Student: The target is a DUF1836 domain-containing protein from Facklamia: MDRMERIRHFSCPLWEAIPDQGLFNQEVVTHIQSVLEPIRIEEPIITSTMIQNYSKWHLIPRLTGRKYRRDQLAVLLILSIYKQVLRMDQVKQGMNLQLNKMAIQSAYNIFARSLNSAIQDCFKQVGNPAGLSIEGMAFSKDTEGVELVSRAYAFKLLATLIINSGGYQELGENHD

The starting antibody Fv is: VH: QVQLQESGPGLVKPSQTLSLTCSFSGFPLKNFFMFLGWIRQPSGKGLEWLAYIDYEDHTYYNPSLKSRLTISKDTSKNQVSLKITSVTAADTAVYFCARSIDGEFDYWGQGTLVTVSS VL: DIQMTQSTSSLSASVGDRVTITCRASQRLIGFLAWYQQKPGKAVKLLIDLASHLQSGVPSRFSGSGSGTDYTLTISSLQQEDFATYFCQQALTDPLTFGQGTKLEIK

Predicted structure:
Amino acid sequence: MDRMERIRHFSCPLWEAIPDQGLFNQEVVTHIQSVLEPIRIEEPIITSTMIQNYSKWHLIPRLTGRKYRRDQLAVLLILSIYKQVLRMDQVKQGMNLQLNKMAIQSAYNIFARSLNSAIQDCFKQVGNPAGLSIEGMAFSKDTEGVELVSRAYAFKLLATLIINSGGYQELGENHD
Amino acid sequence: QVQLQESGPGLVKPSQTLSLTCSFSGFPLKNFFMFLGWIRQPSGKGLEWLAYIDYEDHTYYNPSLKSRLTISKDTSKNQVSLKITSVTAADTAVYFCARSIDGEFDYWGQGTLVTVSS
Amino acid sequence: DIQMTQSTSSLSASVGDRVTITCRASQRLIGFLAWYQQKPGKAVKLLIDLASHLQSGVPSRFSGSGSGTDYTLTISSLQQEDFATYFCQQALTDPLTFGQGTKLEIK
């Protein structure tokens, strides 16, 4: 399956599909890289050192023991996407605004659904001979911030793919 | 509506244990980024972070004082407590209770003066 | 540990002046920097979090800027109520550390 088809079939897991058995740091790296690989913009997506720093900076929930569970993985998925389009201080502020309003499960599912929708909407028109057309967007007042960040990520991904391919007409060519 | 009020002994003799209590109200302590903590200020000097505690009772201490500090909370009473053992005159300061959001302190109590003297 | 330095301990100014207070960290802070105002007899007040985010209820004449190791607090037109001591604080990693403070006095 070419890269464009993998992106079109991208699905960020919802809360219940996030592992909760407890993963060691390197297993977390492997898992998050596997989930986000189709829509990666910059390498690396996440590293052991990044996870250690996020924990030291109190950006993820405190571990019980040495293993990462669903709560930490959910926040790490959010950080891995949002840091690509926002400064880390903005990511921290935005997450805190959301978590002041709702539980982490709800905040995460809003993030995951918004990301899935943004990727799908952005890439459904790719390959159109007439070029790209972007329709007007309407967002719920309660989720508009999350929706904007998700769309910024999707647009950044598409722009990066166009540049790296040598132009829109070259997009979808099988380049190893 | 966030309120923090310190309570302390005023005067403590050297070598004794200093005990402080902070009563808090107006917010739930239920998120991993929110902490309650203690900061002190000796007369005419700067601010020194001592400790904070999160909603699950994970404790965090200034390493320079860690061997003498104990922070705890009683959720049923909405109180956070700090103990400092083996006090000396260097522990004379105003002690503040404060709420931390990601390591930044958005609400502070008025402070309570503790003097360590014979 | 991250050391925070406010090289100016005292600063004199008049009402209406533009005032800039500086703060330097011993290592890069990825925007995790706060500014506080302290007045005698009053609770310490958070003015700026995340280097540049103005807290609710803080007058718009206050602003924060900077990146890396160098940060500033600016008061664009000093008012009588702004005479106070100002502290910076890094929130990147434990132990949390404060600058020594800059006392802003009437000229």

Tutor: Every structure here is modelled, and every verdict on binding is a prediction drawn from that model rather than a measurement.

Student: Numbering each chain sequentially, with H: for heavy, L: for light and no prefix for the target, what does L:F32V do?

Tutor: L:F32, in CDR-L1, lies against W57, M88, D89 and K92. The mutation is predicted to be deleterious. No reliable pose emerges, but valine is probably too small to cover the surface that the ring spans.

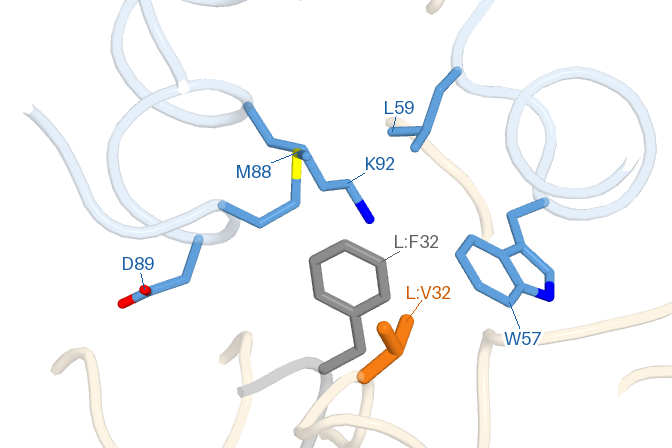
L:F32V is shown near W57, M88, D89 and K92, with the old side chain gray, the new one orange and target residues blue. Here and below, any dashes link polar atoms that lie close in one sampled model; the text goes by what most predictions agree on, which may be fewer bonds.

Student: What about H:F32I, in CDR-H1?

Tutor: This phenylalanine sits in a hydrophobic patch made of L59, I60, P61, V75 and L99. The variant is predicted to bind worse. Its placement is uncertain, though the result suggests that the patch prefers a broad ring to a branched aliphatic group.

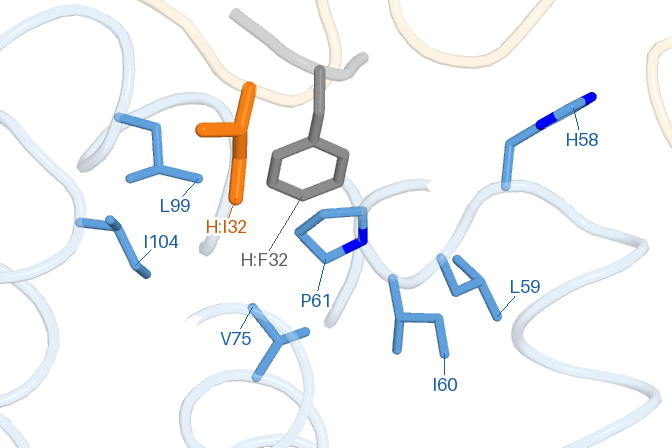
H:F32I is shown among L59, I60, P61, V75 and L99.

Student: How does L:L92W fare?

Tutor: L:L92, in CDR-L3, touches W57. Tryptophan is predicted to be deleterious, and the complex cannot be modelled with confidence. There may be too little room for a second indole beside W57.

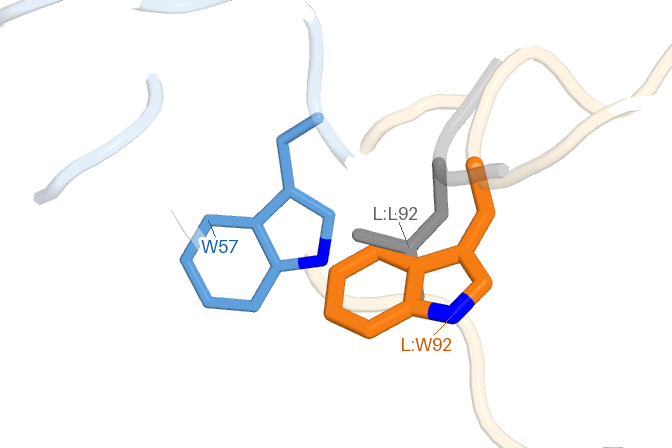
L:L92W is shown beside W57.

Student: And L:I30T?

Tutor: L:I30, in CDR-L1, rests against W57 and M88. Predicted binding is worse with threonine. There is no dependable structure to inspect, but a smaller, more polar residue plausibly suits these nonpolar neighbors less well.

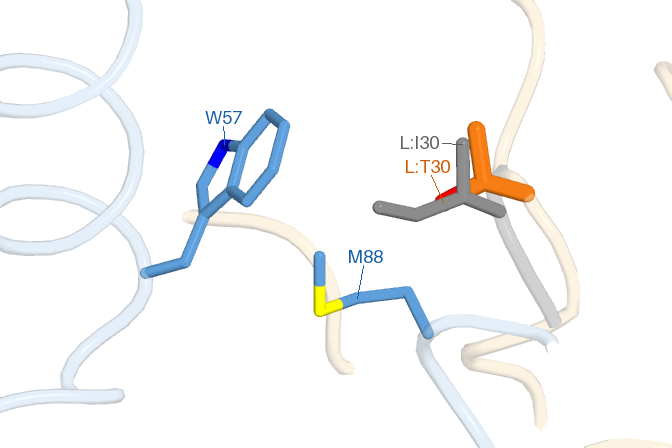
L:I30T is laid onto the parent's pose next to W57 and M88.

Student: What does L:I30K do at the same position?

Tutor: It replaces the same isoleucine against W57 and M88, and is also predicted to be deleterious. The pose is again unresolved. Together with threonine, lysine suggests that this spot favors a hydrophobic side chain over a polar or charged one.

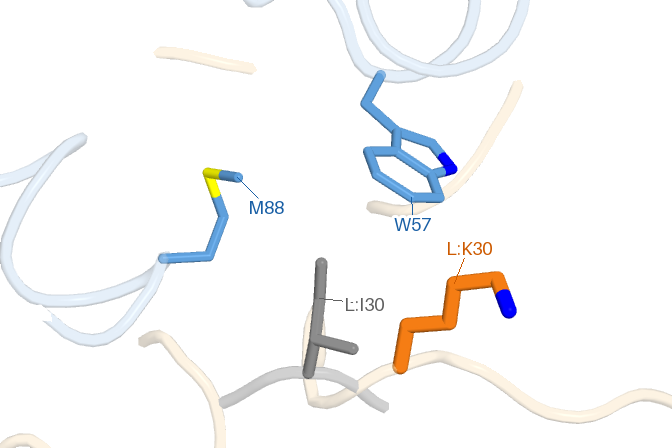
L:I30K is shown with W57 and M88.

Student: What happens with H:H58D?

Tutor: H:H58, in CDR-H2, lies against the target's R62. This variant is predicted to bind worse and has no trustworthy pose. Aspartate might seem a natural partner for arginine, but the histidine ring may offer a packing surface that charge cannot replace.

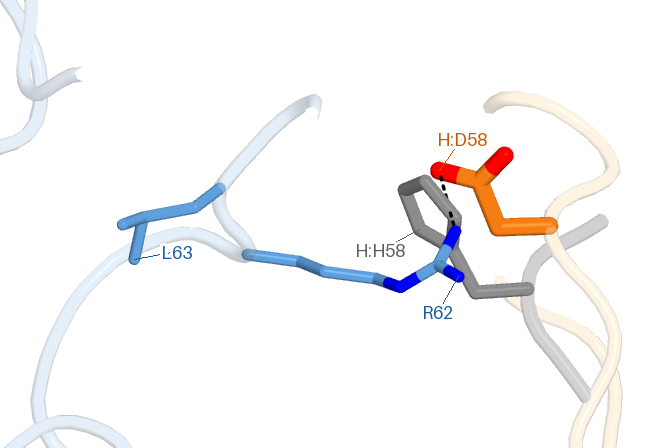
H:H58D is shown near R62 and L63.

Student: And L:L50Y, in CDR-L2?

Tutor: The leucine meets D89, K92 and Q93 along a target helix. Tyrosine is predicted to be deleterious. Its contacts cannot be assigned reliably, so crowding against the helix is only a possible explanation.

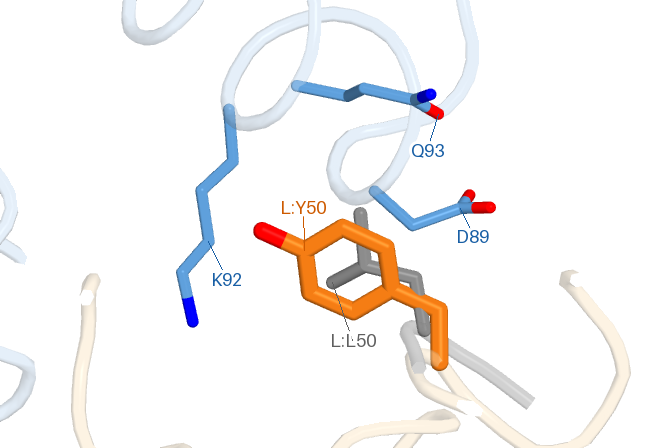
L:L50Y is shown with D89, K92 and Q93.

Student: What does L:G31N do?

Tutor: L:G31, in CDR-L1, has no consistent contact with the target. The variant is predicted to bind far better and becomes the parent. Asparagine reaches D89, which L:F32 and L:L50 already touch, so it probably extends an existing contact patch where glycine has no side chain to offer.

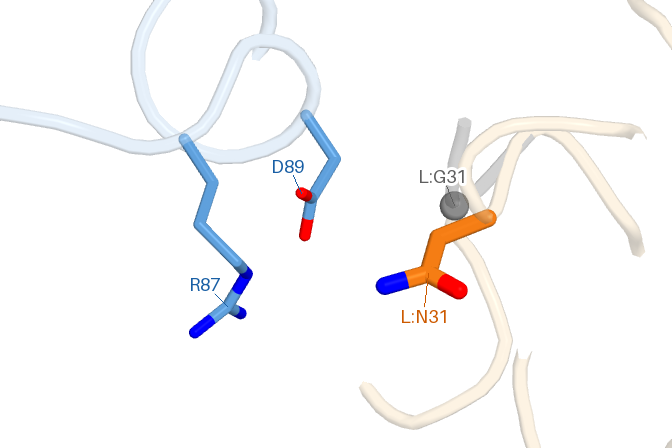
L:G31N is shown near R87 and D89.

Student: On that parent, how does H:F32W fare?

Tutor: H:F32 still contacts L59, I60, P61, V75 and L99. The mutation is predicted to be neutral, so the parent stays. Tryptophan keeps those contacts and hydrogen-bonds to the backbone of the target's H58, while H:K30 and H:N31 gain bonds to the backbones of N100 and L99, respectively. The patch seems to accept either ring, and the contacts do not explain why the added bonds bring no gain.

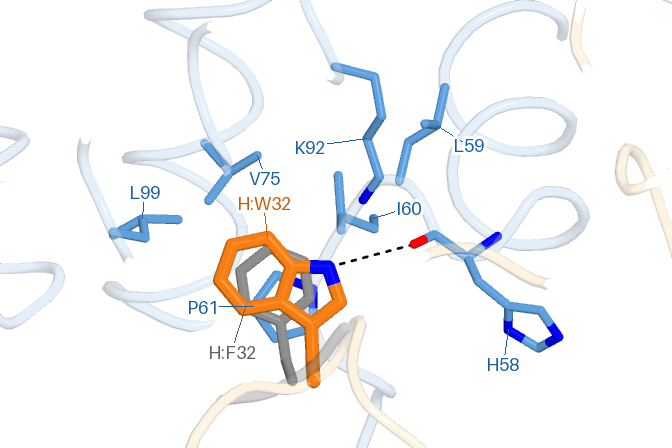
H:F32W is shown among the target's H58, L59, I60, P61, V75 and L99.

Student: What about L:D94N?

Tutor: L:D94, in CDR-L3, hydrogen-bonds to the target's H58. The change is predicted to be strongly deleterious. Asparagine loses the bond and only grazes the histidine. Since the two side chains are similar in size, the charged carboxylate, a stronger hydrogen-bond acceptor, is probably what matters.

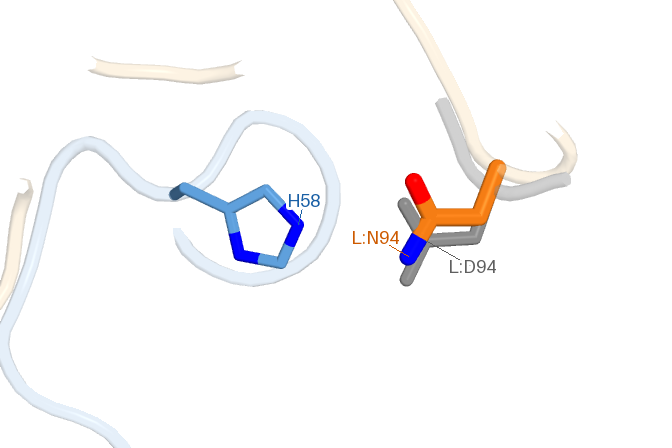
L:D94N is shown beside the target's H58.

Student: And H:D102T, in CDR-H3?

Tutor: The aspartate lies against K92, bonds to it through a backbone hydrogen bond, and also hydrogen-bonds to N96. Threonine is predicted to be beneficial and is carried forward. It keeps those interactions and adds a hydrogen bond to K92, while H:I101 comes against N96 and H:E104 forms a salt bridge with K92. Removing one acid may free the lysine to pair with another.

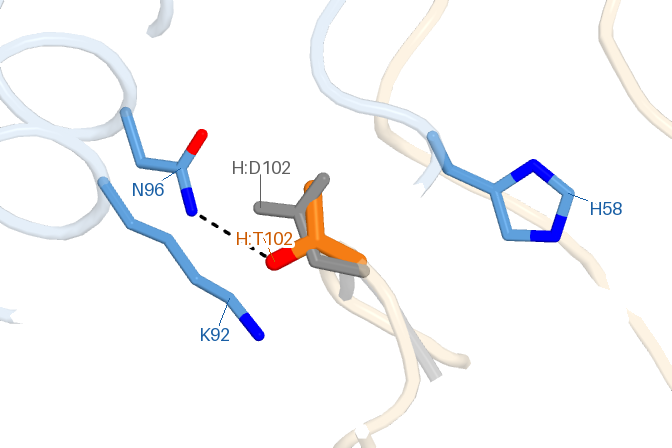
H:D102T is shown with the target's H58, K92 and N96.

Student: What does L:H53L change?

Tutor: L:H53, in CDR-L2, touches Q93 and hydrogen-bonds to it. Predicted binding is about the same, and the parent is retained. Leucine still touches Q93 without the bond, and H:I101 loses its contact with N96, so neither interaction appears essential.

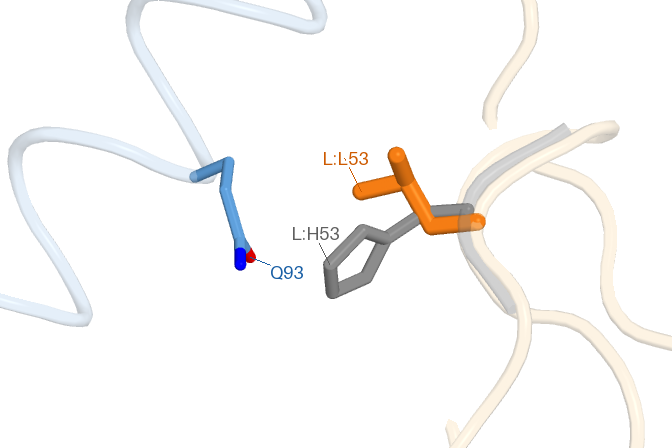
L:H53L is shown beside Q93.

Student: How do H:F32Y, H:Y60E and L:L92V do together?

Tutor: In the parent, H:F32 occupies its hydrophobic patch, H:Y60 in CDR-H2 contacts the target's H58 and R62, and L:L92 meets W57. The combination is predicted to bind worse.

H:Y32 trades packing against L59 for a bond to its backbone, H:E60 makes no lasting contact, and L:V92 only brushes K56, W57 and H58. H:Y52 gains packing and a hydrogen bond with R62, and H:H58 bonds to T64, but H:F35 loses the target's H58 and L:I30 loses M88. Lost packing may outweigh the new bonds, though no single mutation can be blamed.

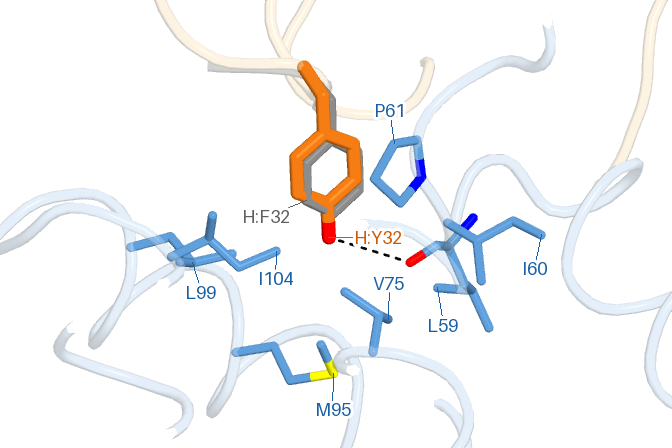
H:F32Y is shown among L59, I60, P61, V75 and L99.

Student: What about H:F32W, H:F33L and H:T102S?

Tutor: H:F32 sits in the same patch, its neighbor H:F33 touches N96 and L99, and H:T102 hydrogen-bonds to K92 and N96. This set is predicted to be beneficial, and the variant becomes the parent.

H:W32 keeps the patch, reaches I104 and bonds to the backbone of L59. H:L33 touches only N96, while H:S102 retains just the packing and backbone hydrogen bond with K92. Tryptophan alone is predicted to be neutral on an earlier parent, so a smaller neighbor may let it settle differently, but the contributions cannot be separated.

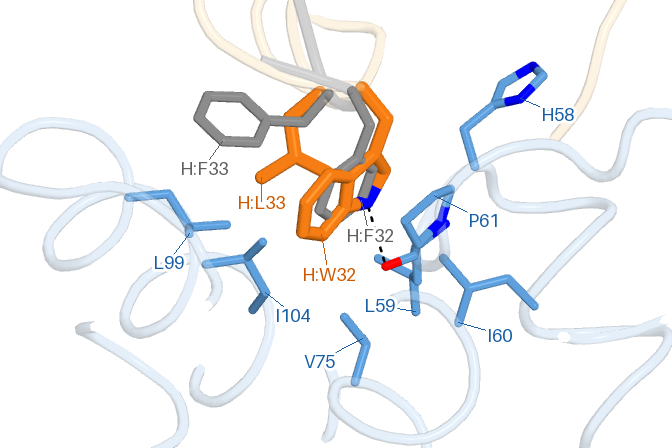
H:F32W and H:F33L are shown with L59, I60, P61, V75, L99 and I104.

Student: And H:L33W, H:S102E and L:F32V?

Tutor: H:L33 contacts N96, H:S102 holds K92, and L:F32 covers M88, D89 and K92. The variant is predicted to bind far worse, and no convincing pose is found. L:F32V, predicted to be deleterious alone in the starting design, is a plausible contributor, though the larger heavy-chain residues could also crowd the helix.

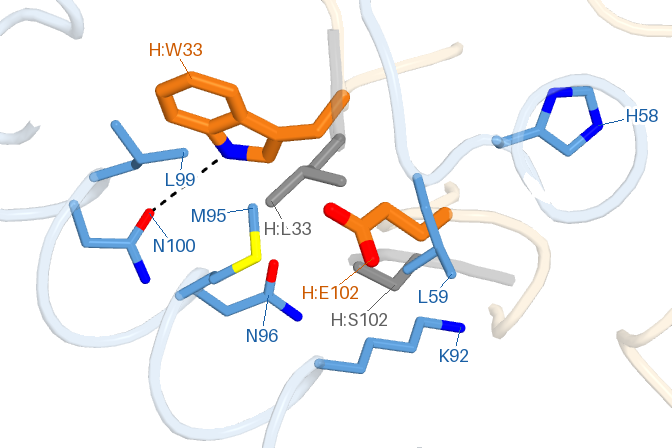
H:L33W and H:S102E are shown near K92, M95, N96, L99 and N100.

Student: Which design ranks best overall?

Tutor: The one carrying L:G31N, H:F32W, H:F33L and H:D102S relative to the start. It has a confidently modelled interface and is predicted to bind far better than the starting design.

Its sequence is: VH: QVQLQESGPGLVKPSQTLSLTCSFSGFPLKNWLMFLGWIRQPSGKGLEWLAYIDYEDHTYYNPSLKSRLTISKDTSKNQVSLKITSVTAADTAVYFCARSISGEFDYWGQGTLVTVSS VL: DIQMTQSTSSLSASVGDRVTITCRASQRLINFLAWYQQKPGKAVKLLIDLASHLQSGVPSRFSGSGSGTDYTLTISSLQQEDFATYFCQQALTDPLTFGQGTKLEIK

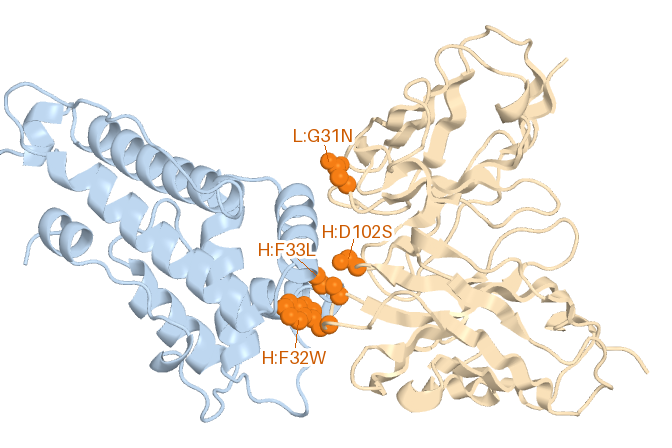
The final complex is shown with the target pale blue, the binder pale orange and the side chains that differ from the start as orange spheres.

Student: What does this target want from a binder?

Tutor: The predictions favor phenylalanine or tryptophan at H:32 for the patch around L59, I60, P61, V75 and L99. Along the helix bearing D89 and K92, they favor phenylalanine at L:32, asparagine at L:31, leucine at L:50 and a small hydroxyl-bearing residue at H:102. W57 is best served by medium-sized hydrophobic residues at L:30 and L:92. The target's H58 and R62 are best met by aspartate at L:94 and a ring at H:58, respectively, and probably by tyrosine at H:60. L:53 accepts histidine or leucine, and leucine at H:33 is supported only in combination.

They disfavor replacing the ring at H:32 or L:32 with a branched aliphatic residue, making L:30 polar, putting bulky aromatics at L:50 or L:92, placing an acid at H:58, and removing the charge at L:94.